Nanobody against the C-terminal domain of an AMP-binding enzyme: reading the interface one mutation at a time

The starting design is a nanobody that sits on the target with all three of its binding loops (CDR1, CDR2 and CDR3). The target is an AMP-binding enzyme C-terminal domain-containing protein from Actinomycetes, possibly one domain of a longer chain. Every structure here is a model, and each verdict of better or worse comes from predicted interface scores, not from a measured affinity.

Target sequence: MIIRGGENIYPKEIESHIATHPALLESAVVGAAHPTLGEVPVAYVVAHPGDSRTVEEVLAHCSVGLMKVKVPARLIVLESLPRNPIGKIDKPELRRRTAPF
Starting nanobody sequence: QVQLVESGGGSVQAGGSLRLSCAASGSISSFSEMGWFRQAPGKEREGVAALLVVYDEGYYADSVKGRFTVSLDNAKNTVYLQMNSLKPEDTALYYCAAEPPVSTLPKPKGVFDYWGQGTQVTVSA

A model of the two together, with the target as the first chain:
């Protein structure tokens, strides 16, 4: 759960919406610290091989289907998401590499 | 490559107002953050105001809260800094900076990829 300006934001809602984008293979959403909002959502995404969709197009997809406060403030494209030894996405590692605002 | 060009600097008496502009050579709608920094002679560069592009929401250094407003015009690829109730201590070279949308690694707070050349603001007593 991410708390943005007193609003509860659930990463799974954002991740599920991102999963409907045809260019994106997988995503992980974590909170990033913000001086006045407390936290804001940041998305790490992996595109399908050979897909060159721009960050602008992915952010537009989020803006259409999500309330403004749930749209990721930063979208970062990776070749792969980090995983723990069990094979699940390593969100603690993503949180560690996510710079505050 | 993104180029940032500041304008609107000048000299003004204390209590006056100025509006700085930062024109970008490319689309700014996908950037994560844009901000204004300043550096007075003999001092370290400091953050003044920043804006989360997707929310169009600004945040400010304590020293300028209530006096300065950062805003965005996506159609013009321009970020503004409206400076009201100016004080002599606001005298500095003001820089526009931007963090682009794509990064393979997070950057430290206050580290931006693109910087303008700066515009001088001088506030006389």
């Amino acid at each position: 759960m991410i708390i943005r300006g007193g609003e509860n934001i659930y990463p799974k809602e954002i991740e599920s919406h991102i999963a409907t984008h045809p260019a994106l293979l997988e995503s992980a959403v974590v909170g990033a610290a913000h001086p006045t909002l407390g936290e804001v959502p940041v998305a790490y995404v992996v595109a399908h091989p050979g897909d060159s969709r721009t960050v602008e197009e992915v952010l537009a997809h989020c803006s259409v289907g999500l309330m403004k406060v749930k749209v990721p403030a930063r979208l970062i494209v990776l070749e792969s998401l980090p995983r723990n030894p069990i094979g699940k996405i390593d969100k603690p590692e993503l949180r560690r590499r996510t710079a505050p605002f | 490559q993104v180029q940032l060009v500041e304008s609107g600097g000048g000299s003004v008496q204390a209590g006056g107002s100025l509006r700085l502009s930062c024109a970008a050579s490319g689309s700014i709608s996908s950037f994560s953050e844009m901000g204004w920094f300043r550096q007075a002679p003999g001092k370290e560069r400091e953050g003044v105001a920043a804006l989360l592009v997707v929310y169009d929401e600004g945040y400010y250094a304590d020293s300028v809260k209530g006096r300065f407003t950062v805003s965005l015009d996506n159609a013009k690829n321009t970020v503004y800094l409206q400076m009201n109730s100016l004080k002599p201590e606001d005298t500095a070279l003001y820089y526009c900076a931007a963090e682009p949308p794509v990064s393979t690694l997070p950057k430290p707070k206050g580290v931006f990829d693109y910087w303008g050349q700066g515009t001088q603001v001088t506030v006389s007593a």

Residues are numbered sequentially along each chain, so the nanobody numbers are not Kabat numbers. The surface it covers is mixed. There are strand residues (R4, H34, V40 to V42, R74 to L78), helix residues (V55, L59, K68, V69, R97) and loops (P35 to L37, V71 to A73, T98 to F101). Much of it is greasy, but the target's R4, K68, R74 and R97 add positive charge.

In CDR2, the binder's Y55 is the busiest residue, packing on the target's R4, V40, K68, V69 and A73 and hydrogen-bonding around K68 and V71. Its neighbours L52, V54 and Y59 pack on H34, P35, V71, A73 and F101, and E57 forms a salt bridge with R4. In CDR3, E99 pairs with R74, P101 rests on V55 and P106 on R97. In CDR1, S27, S29 and S30 meet the target's E56, S32 meets R74 and E33 lies against F101. Each variant below is compared with the reference, meaning the best design up to that point.

The first variant is E33Y, in CDR1. It is predicted to destabilize the complex. E33 packs on the target's F101 in the reference, while Y33 has no reliably modelled position, so no new contacts can be read. The extra bulk of tyrosine may not fit here. The reference stays the starting design.

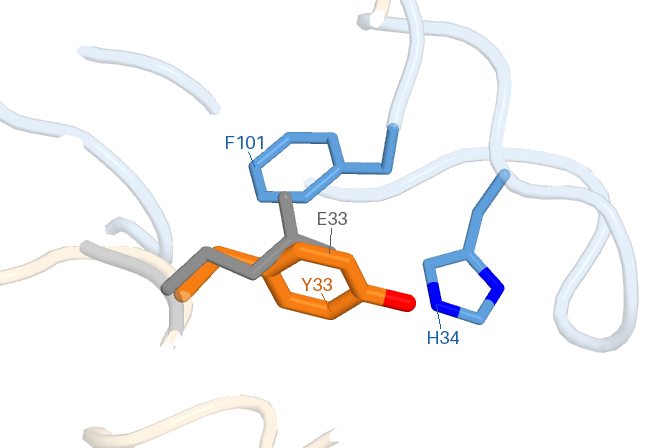
E33Y in close-up, with the old side chain in gray, the new one in orange and the target's H34 and F101 in blue. Dashes in these pictures mark polar contacts in a single prediction; a bond that most other predictions lack is treated as absent in the text.

E99R, in CDR3, comes next, and it too is predicted to destabilize the complex. E99 makes a salt bridge with the target's R74. Arginine reverses the charge, and the model finds no dependable place for it, probably because two positive groups repel each other. The reference is unchanged.

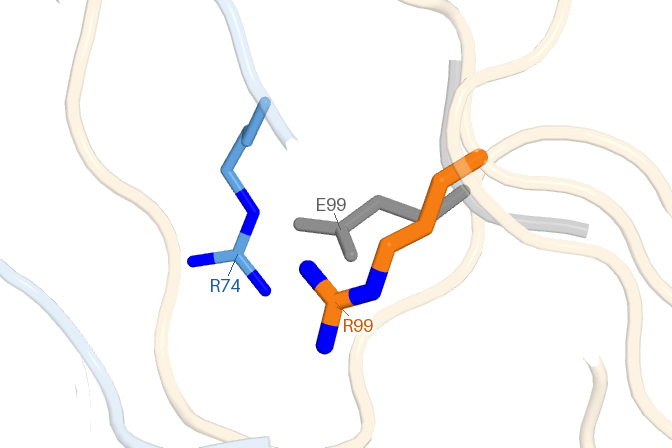
E99R in close-up, with the target's R74.

In CDR1, the mutation S29R is predicted to stabilize the complex. The contacts don't explain why: S29 hydrogen-bonds to the target's E56, and R29 holds no lasting contact of its own. A positive charge in the neighbourhood of an acidic residue could help without a fixed partner, but that is only an inference. S29R is carried forward as the new reference.

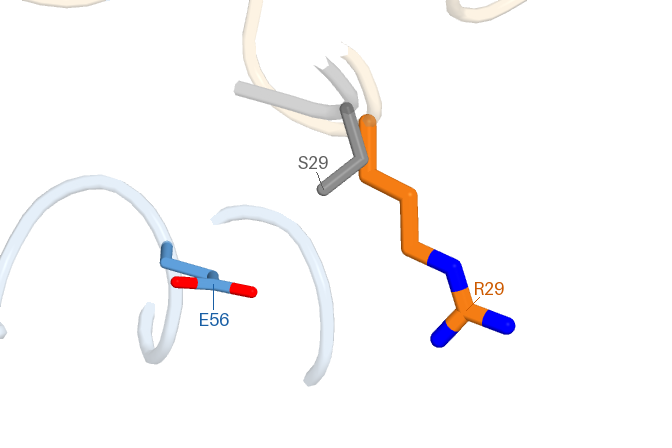
S29R in close-up, with the target's E56.

P101D changes the CDR3 residue that packs on the target's V55. The variant is predicted to destabilize the complex, and D101 has no trustworthy placement. A likely reason is that a charged side chain gains nothing from a nonpolar neighbour like valine. The S29R design remains the reference.

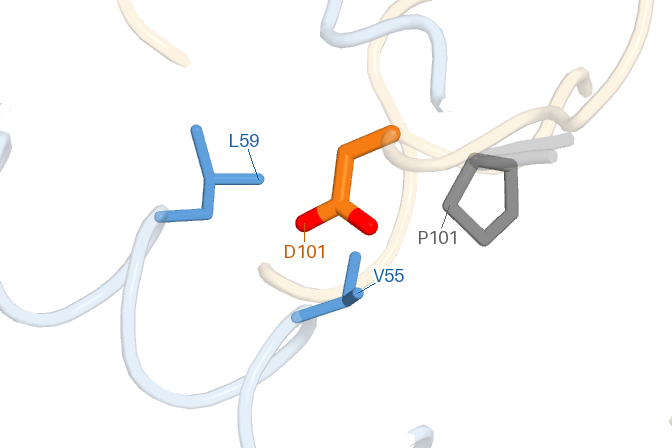
P101D in close-up, with the target's V55 and L59.

With L105R, also in CDR3, the complex is predicted to be about as stable as before. L105 only grazes the target's I76 and R97, and R105 only grazes I76. Other contacts shift in the model: the binder's V102 now packs on V55 and S103 pairs backbone to backbone with V77, while the salt bridges from E57 to R4 and from E99 to R74 disappear. These gains and losses may roughly cancel. The reference stays.

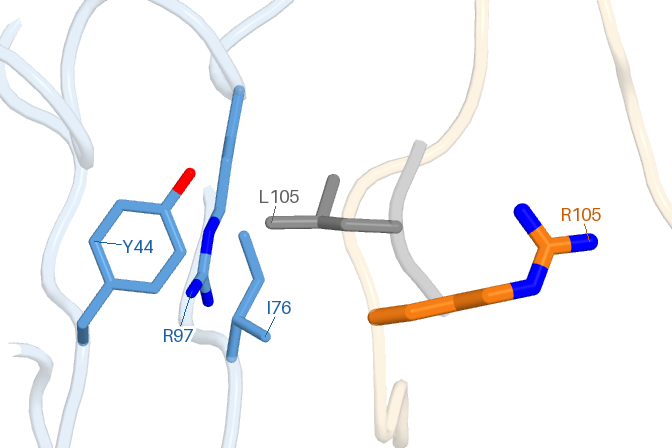
L105R in close-up, with the target's Y44, I76 and R97.

Y55R replaces the central tyrosine of CDR2 and is predicted to destabilize the complex strongly. Y55 packs on the target's R4, V40, K68, V69 and A73, its backbone hydrogen-bonds to K68, and its side chain hydrogen-bonds to the backbone of V71. None of this can be confirmed for R55, whose modelled position is unreliable. Adding a positive charge beside R4 and K68 is a plausible cause. The mutation is not kept.

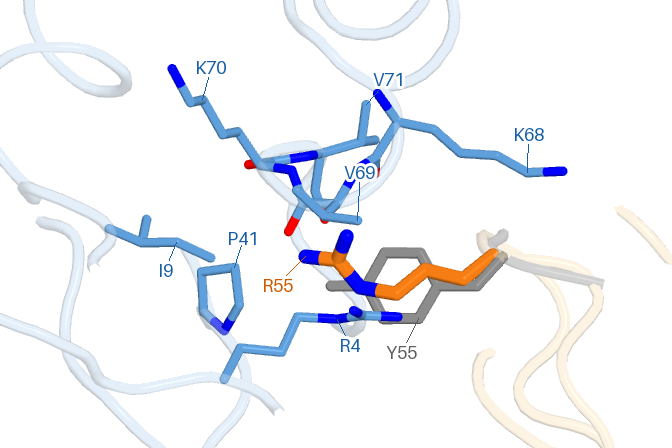
Y55R in close-up, the variant laid onto the earlier design's pose, with the target's R4, I9, P41, K68, V69, K70 and V71.

K109T, near the end of CDR3, is predicted to destabilize the complex. K109 packs on the target's P100, and T109 cannot be placed with confidence. Threonine is much shorter, so it may simply offer less surface to that loop. The reference is still the S29R design.

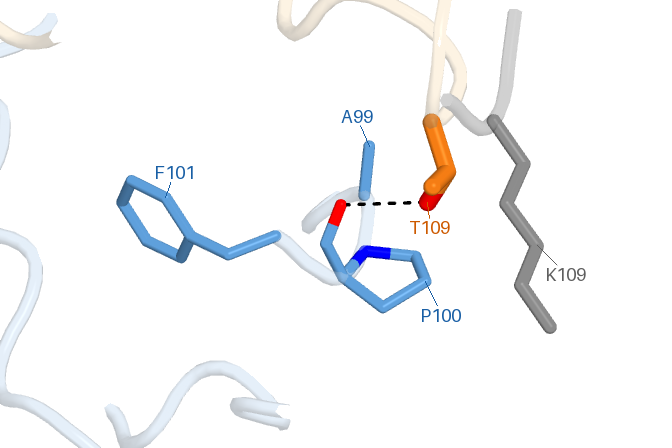
K109T in close-up, with the target's A99, P100 and F101.

For V54Y, in CDR2, the prediction is a strongly destabilized complex. V54 is a compact side chain packed on the target's V71 and A73. Y54 has no settled position in the model, which suggests that there is little room for a large ring. The reference does not move.

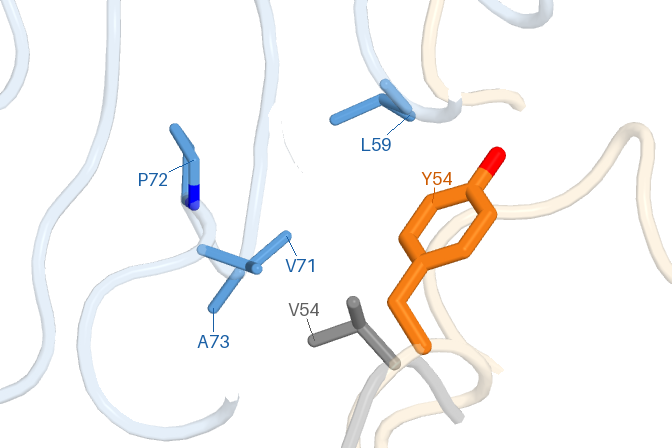
V54Y in close-up, with the target's L59, V71, P72 and A73.

Y59Q, at the far end of CDR2, is likewise predicted to destabilize the complex by a wide margin. Y59 packs on the target's H34, P35 and T36. Q59 has no aromatic ring to lay against them, and its own placement is uncertain. Losing that ring is the simplest explanation. The reference keeps Y59.

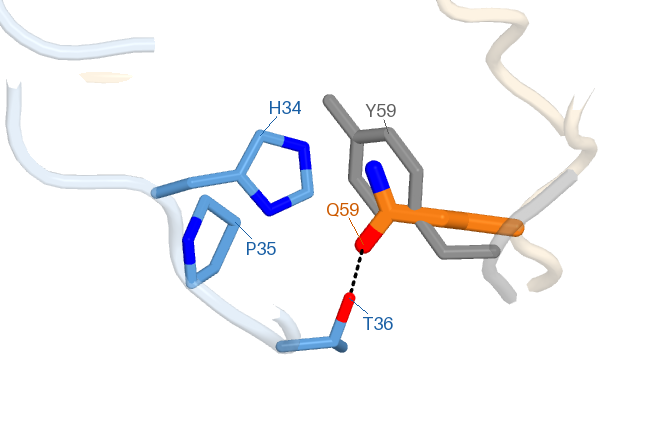
Y59Q in close-up, with the target's H34, P35 and T36.

Y55H returns to the central CDR2 position, and here the predicted stability hardly changes. H55 still packs on the target's R4 and V69, and its side chain hydrogen-bonds to R4 and to the backbone of K68, V69 and V71. L52 also picks up V40 and A73, while V54 lets go of A73. Histidine is aromatic, polar and often uncharged, which may be why it is tolerated where arginine is not. With no gain, Y55 stays in the reference.

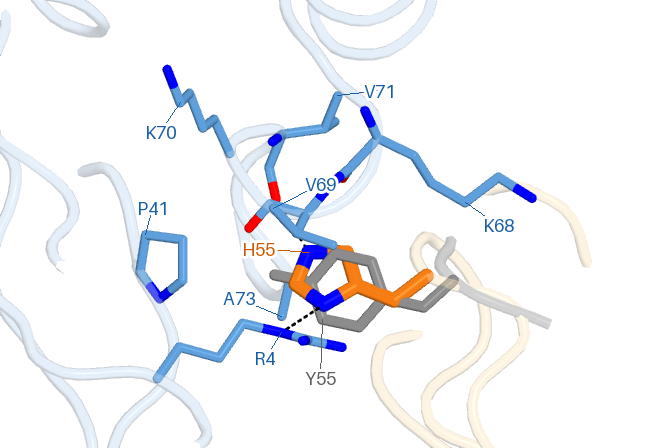
Y55H in close-up, with the target's R4, P41, K68, V69, K70, V71 and A73.

P101Y puts a tyrosine at the CDR3 position that packs on V55. This variant is predicted to stabilize the complex by a large margin. Y101 packs on the target's L59, P72, A73, R74 and L75, its side chain hydrogen-bonds to the backbone of P72, and its backbone pairs with that of L75. Around it, Y55 gains a hydrogen bond to the backbone of A73, and V102 packs on V55 and L75. The salt bridges from E57 to R4 and E99 to R74 are lost, as is V54's contact with A73. A large aromatic side chain probably covers this mostly nonpolar patch far better than proline, outweighing those losses. P101Y joins S29R in the new reference.

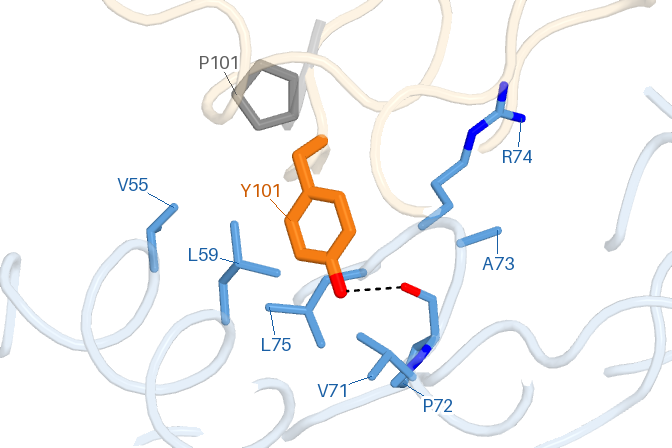
P101Y in close-up, with the target's V55, L59, V71, P72, A73, R74 and L75.

E33L revisits CDR1 in this new setting, and the complex is predicted to be neither clearly more nor less stable. E33 has only light contact with the target's R74 and F101, whereas L33 packs on F101. The E99 to R74 salt bridge returns, but S32 drops its contact with R74. Leucine is smaller than tyrosine, so it may fit where Y33 did not, though the two were tried in different references. E33 is retained.

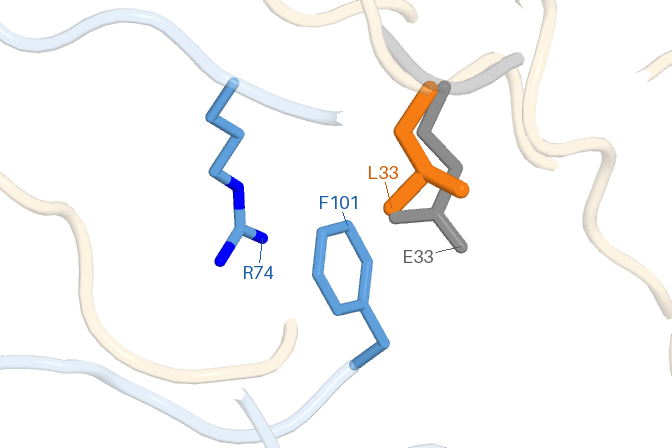
E33L in close-up, with the target's R74 and F101.

E57D, in CDR2, leaves the predicted stability about where it was. In this reference E57 no longer pairs with R4 and instead packs on the target's L37, and D57 does the same. Since charge and contact are both preserved, a small effect is unsurprising. The reference keeps E57.

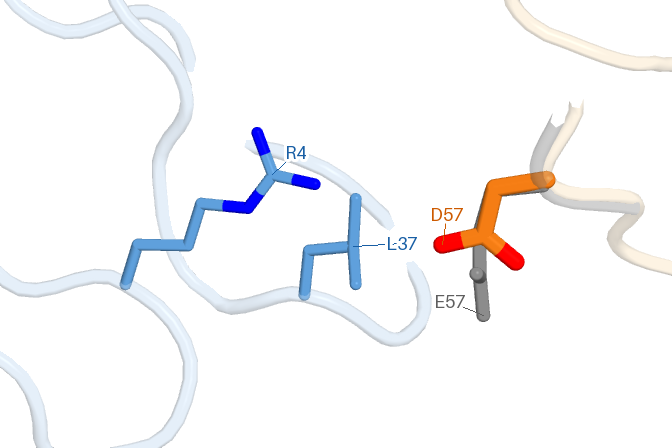
E57D in close-up, with the target's R4 and L37.

Y55K tests lysine at the central CDR2 position, and the complex is predicted to be strongly destabilized. Y55 now hydrogen-bonds to the backbone of both V71 and A73 in the target, besides its wide packing. K55 has no believable modelled position. As with Y55R, a positive charge close to R4 and K68 is the likely problem. The reference stands.

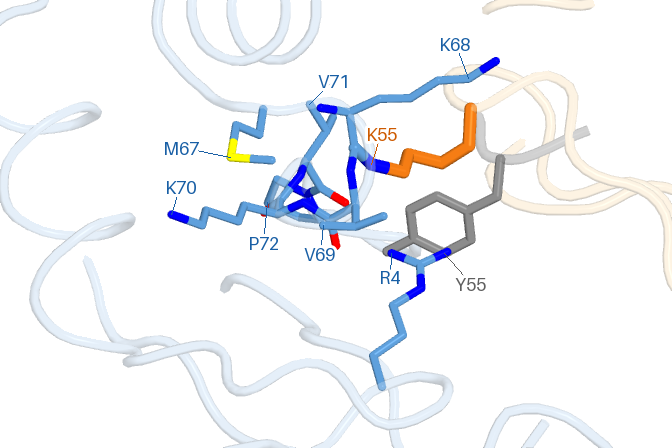
Y55K in close-up, with the target's R4, M67, K68, V69, K70, V71 and P72.

P106Y, in CDR3, is predicted to stabilize the complex. P106 packs on the target's I76 and R97. Y106 packs on V42, R74, I76, T98 and A99, and its side chain hydrogen-bonds to the backbone of A99. The larger ring probably reaches more of the surface, and its hydroxyl adds a polar contact that proline cannot make. The mutation is kept, so the reference now carries S29R, P101Y and P106Y.

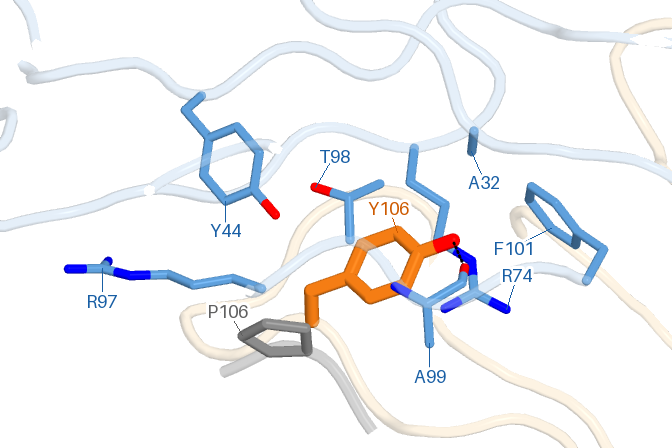
P106Y in close-up, with the target's A32, Y44, R74, R97, T98, A99 and F101.

V102A trims a CDR3 side chain and is predicted to destabilize the complex. V102 packs on the target's V55 and L75, and A102 touches the same two residues. The list of contacts therefore doesn't show the loss, but alanine is smaller and probably buries less nonpolar surface against them. V102 stays.

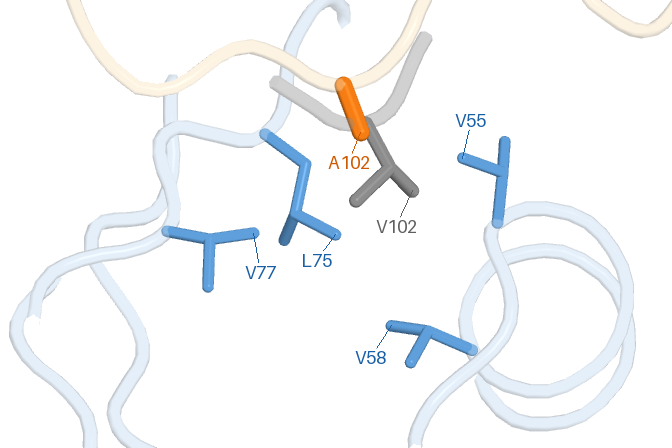
V102A in close-up, with the target's V55, V58, L75 and V77.

The best design overall is therefore the starting nanobody with S29R + P101Y + P106Y, and it is predicted to form a much more stable complex than the start. In its model, E33 makes a salt bridge with the target's R74, and S103 pairs backbone to backbone with L75 and V77.

Sequence of the best design: QVQLVESGGGSVQAGGSLRLSCAASGSIRSFSEMGWFRQAPGKEREGVAALLVVYDEGYYADSVKGRFTVSLDNAKNTVYLQMNSLKPEDTALYYCAAEPYVSTLYKPKGVFDYWGQGTQVTVSA

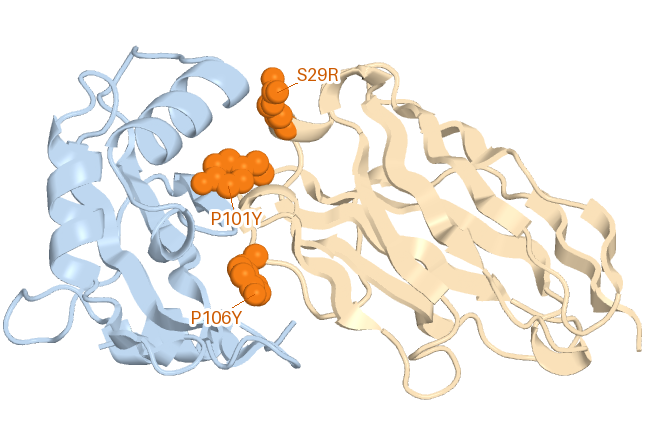
The whole complex of the best design, with the target in pale blue, the binder in pale orange and the side chains that differ from the start as orange spheres.

What does this target want from a binder? The predictions favor aromatic side chains at a few key positions. Position 55 needs a polar aromatic residue: tyrosine and histidine score alike, while arginine and lysine, next to R4 and K68, do badly. Position 59 should keep its tyrosine over H34 and P35. In CDR3, tyrosine at 101 gives the largest predicted gain, along V55, L59 and P72 to L75, where aspartate fails, and tyrosine at 106 adds a further gain near I76 and A99.

Smaller nonpolar residues matter too. Position 54 should stay compact, and 102 favors valine over alanine. At 33, glutamate and leucine are both acceptable but tyrosine is not, at least in the starting design. Position 109 prefers lysine to threonine.

Charge calls for care. Arginine at 99, facing R74, is unfavorable, yet the salt bridges from E99 and E57 can vanish from the model without an overall penalty, so they look useful rather than essential. Arginine at 29 is favored for reasons the contacts leave open. Whether any of these designs really binds remains unknown until someone tests it.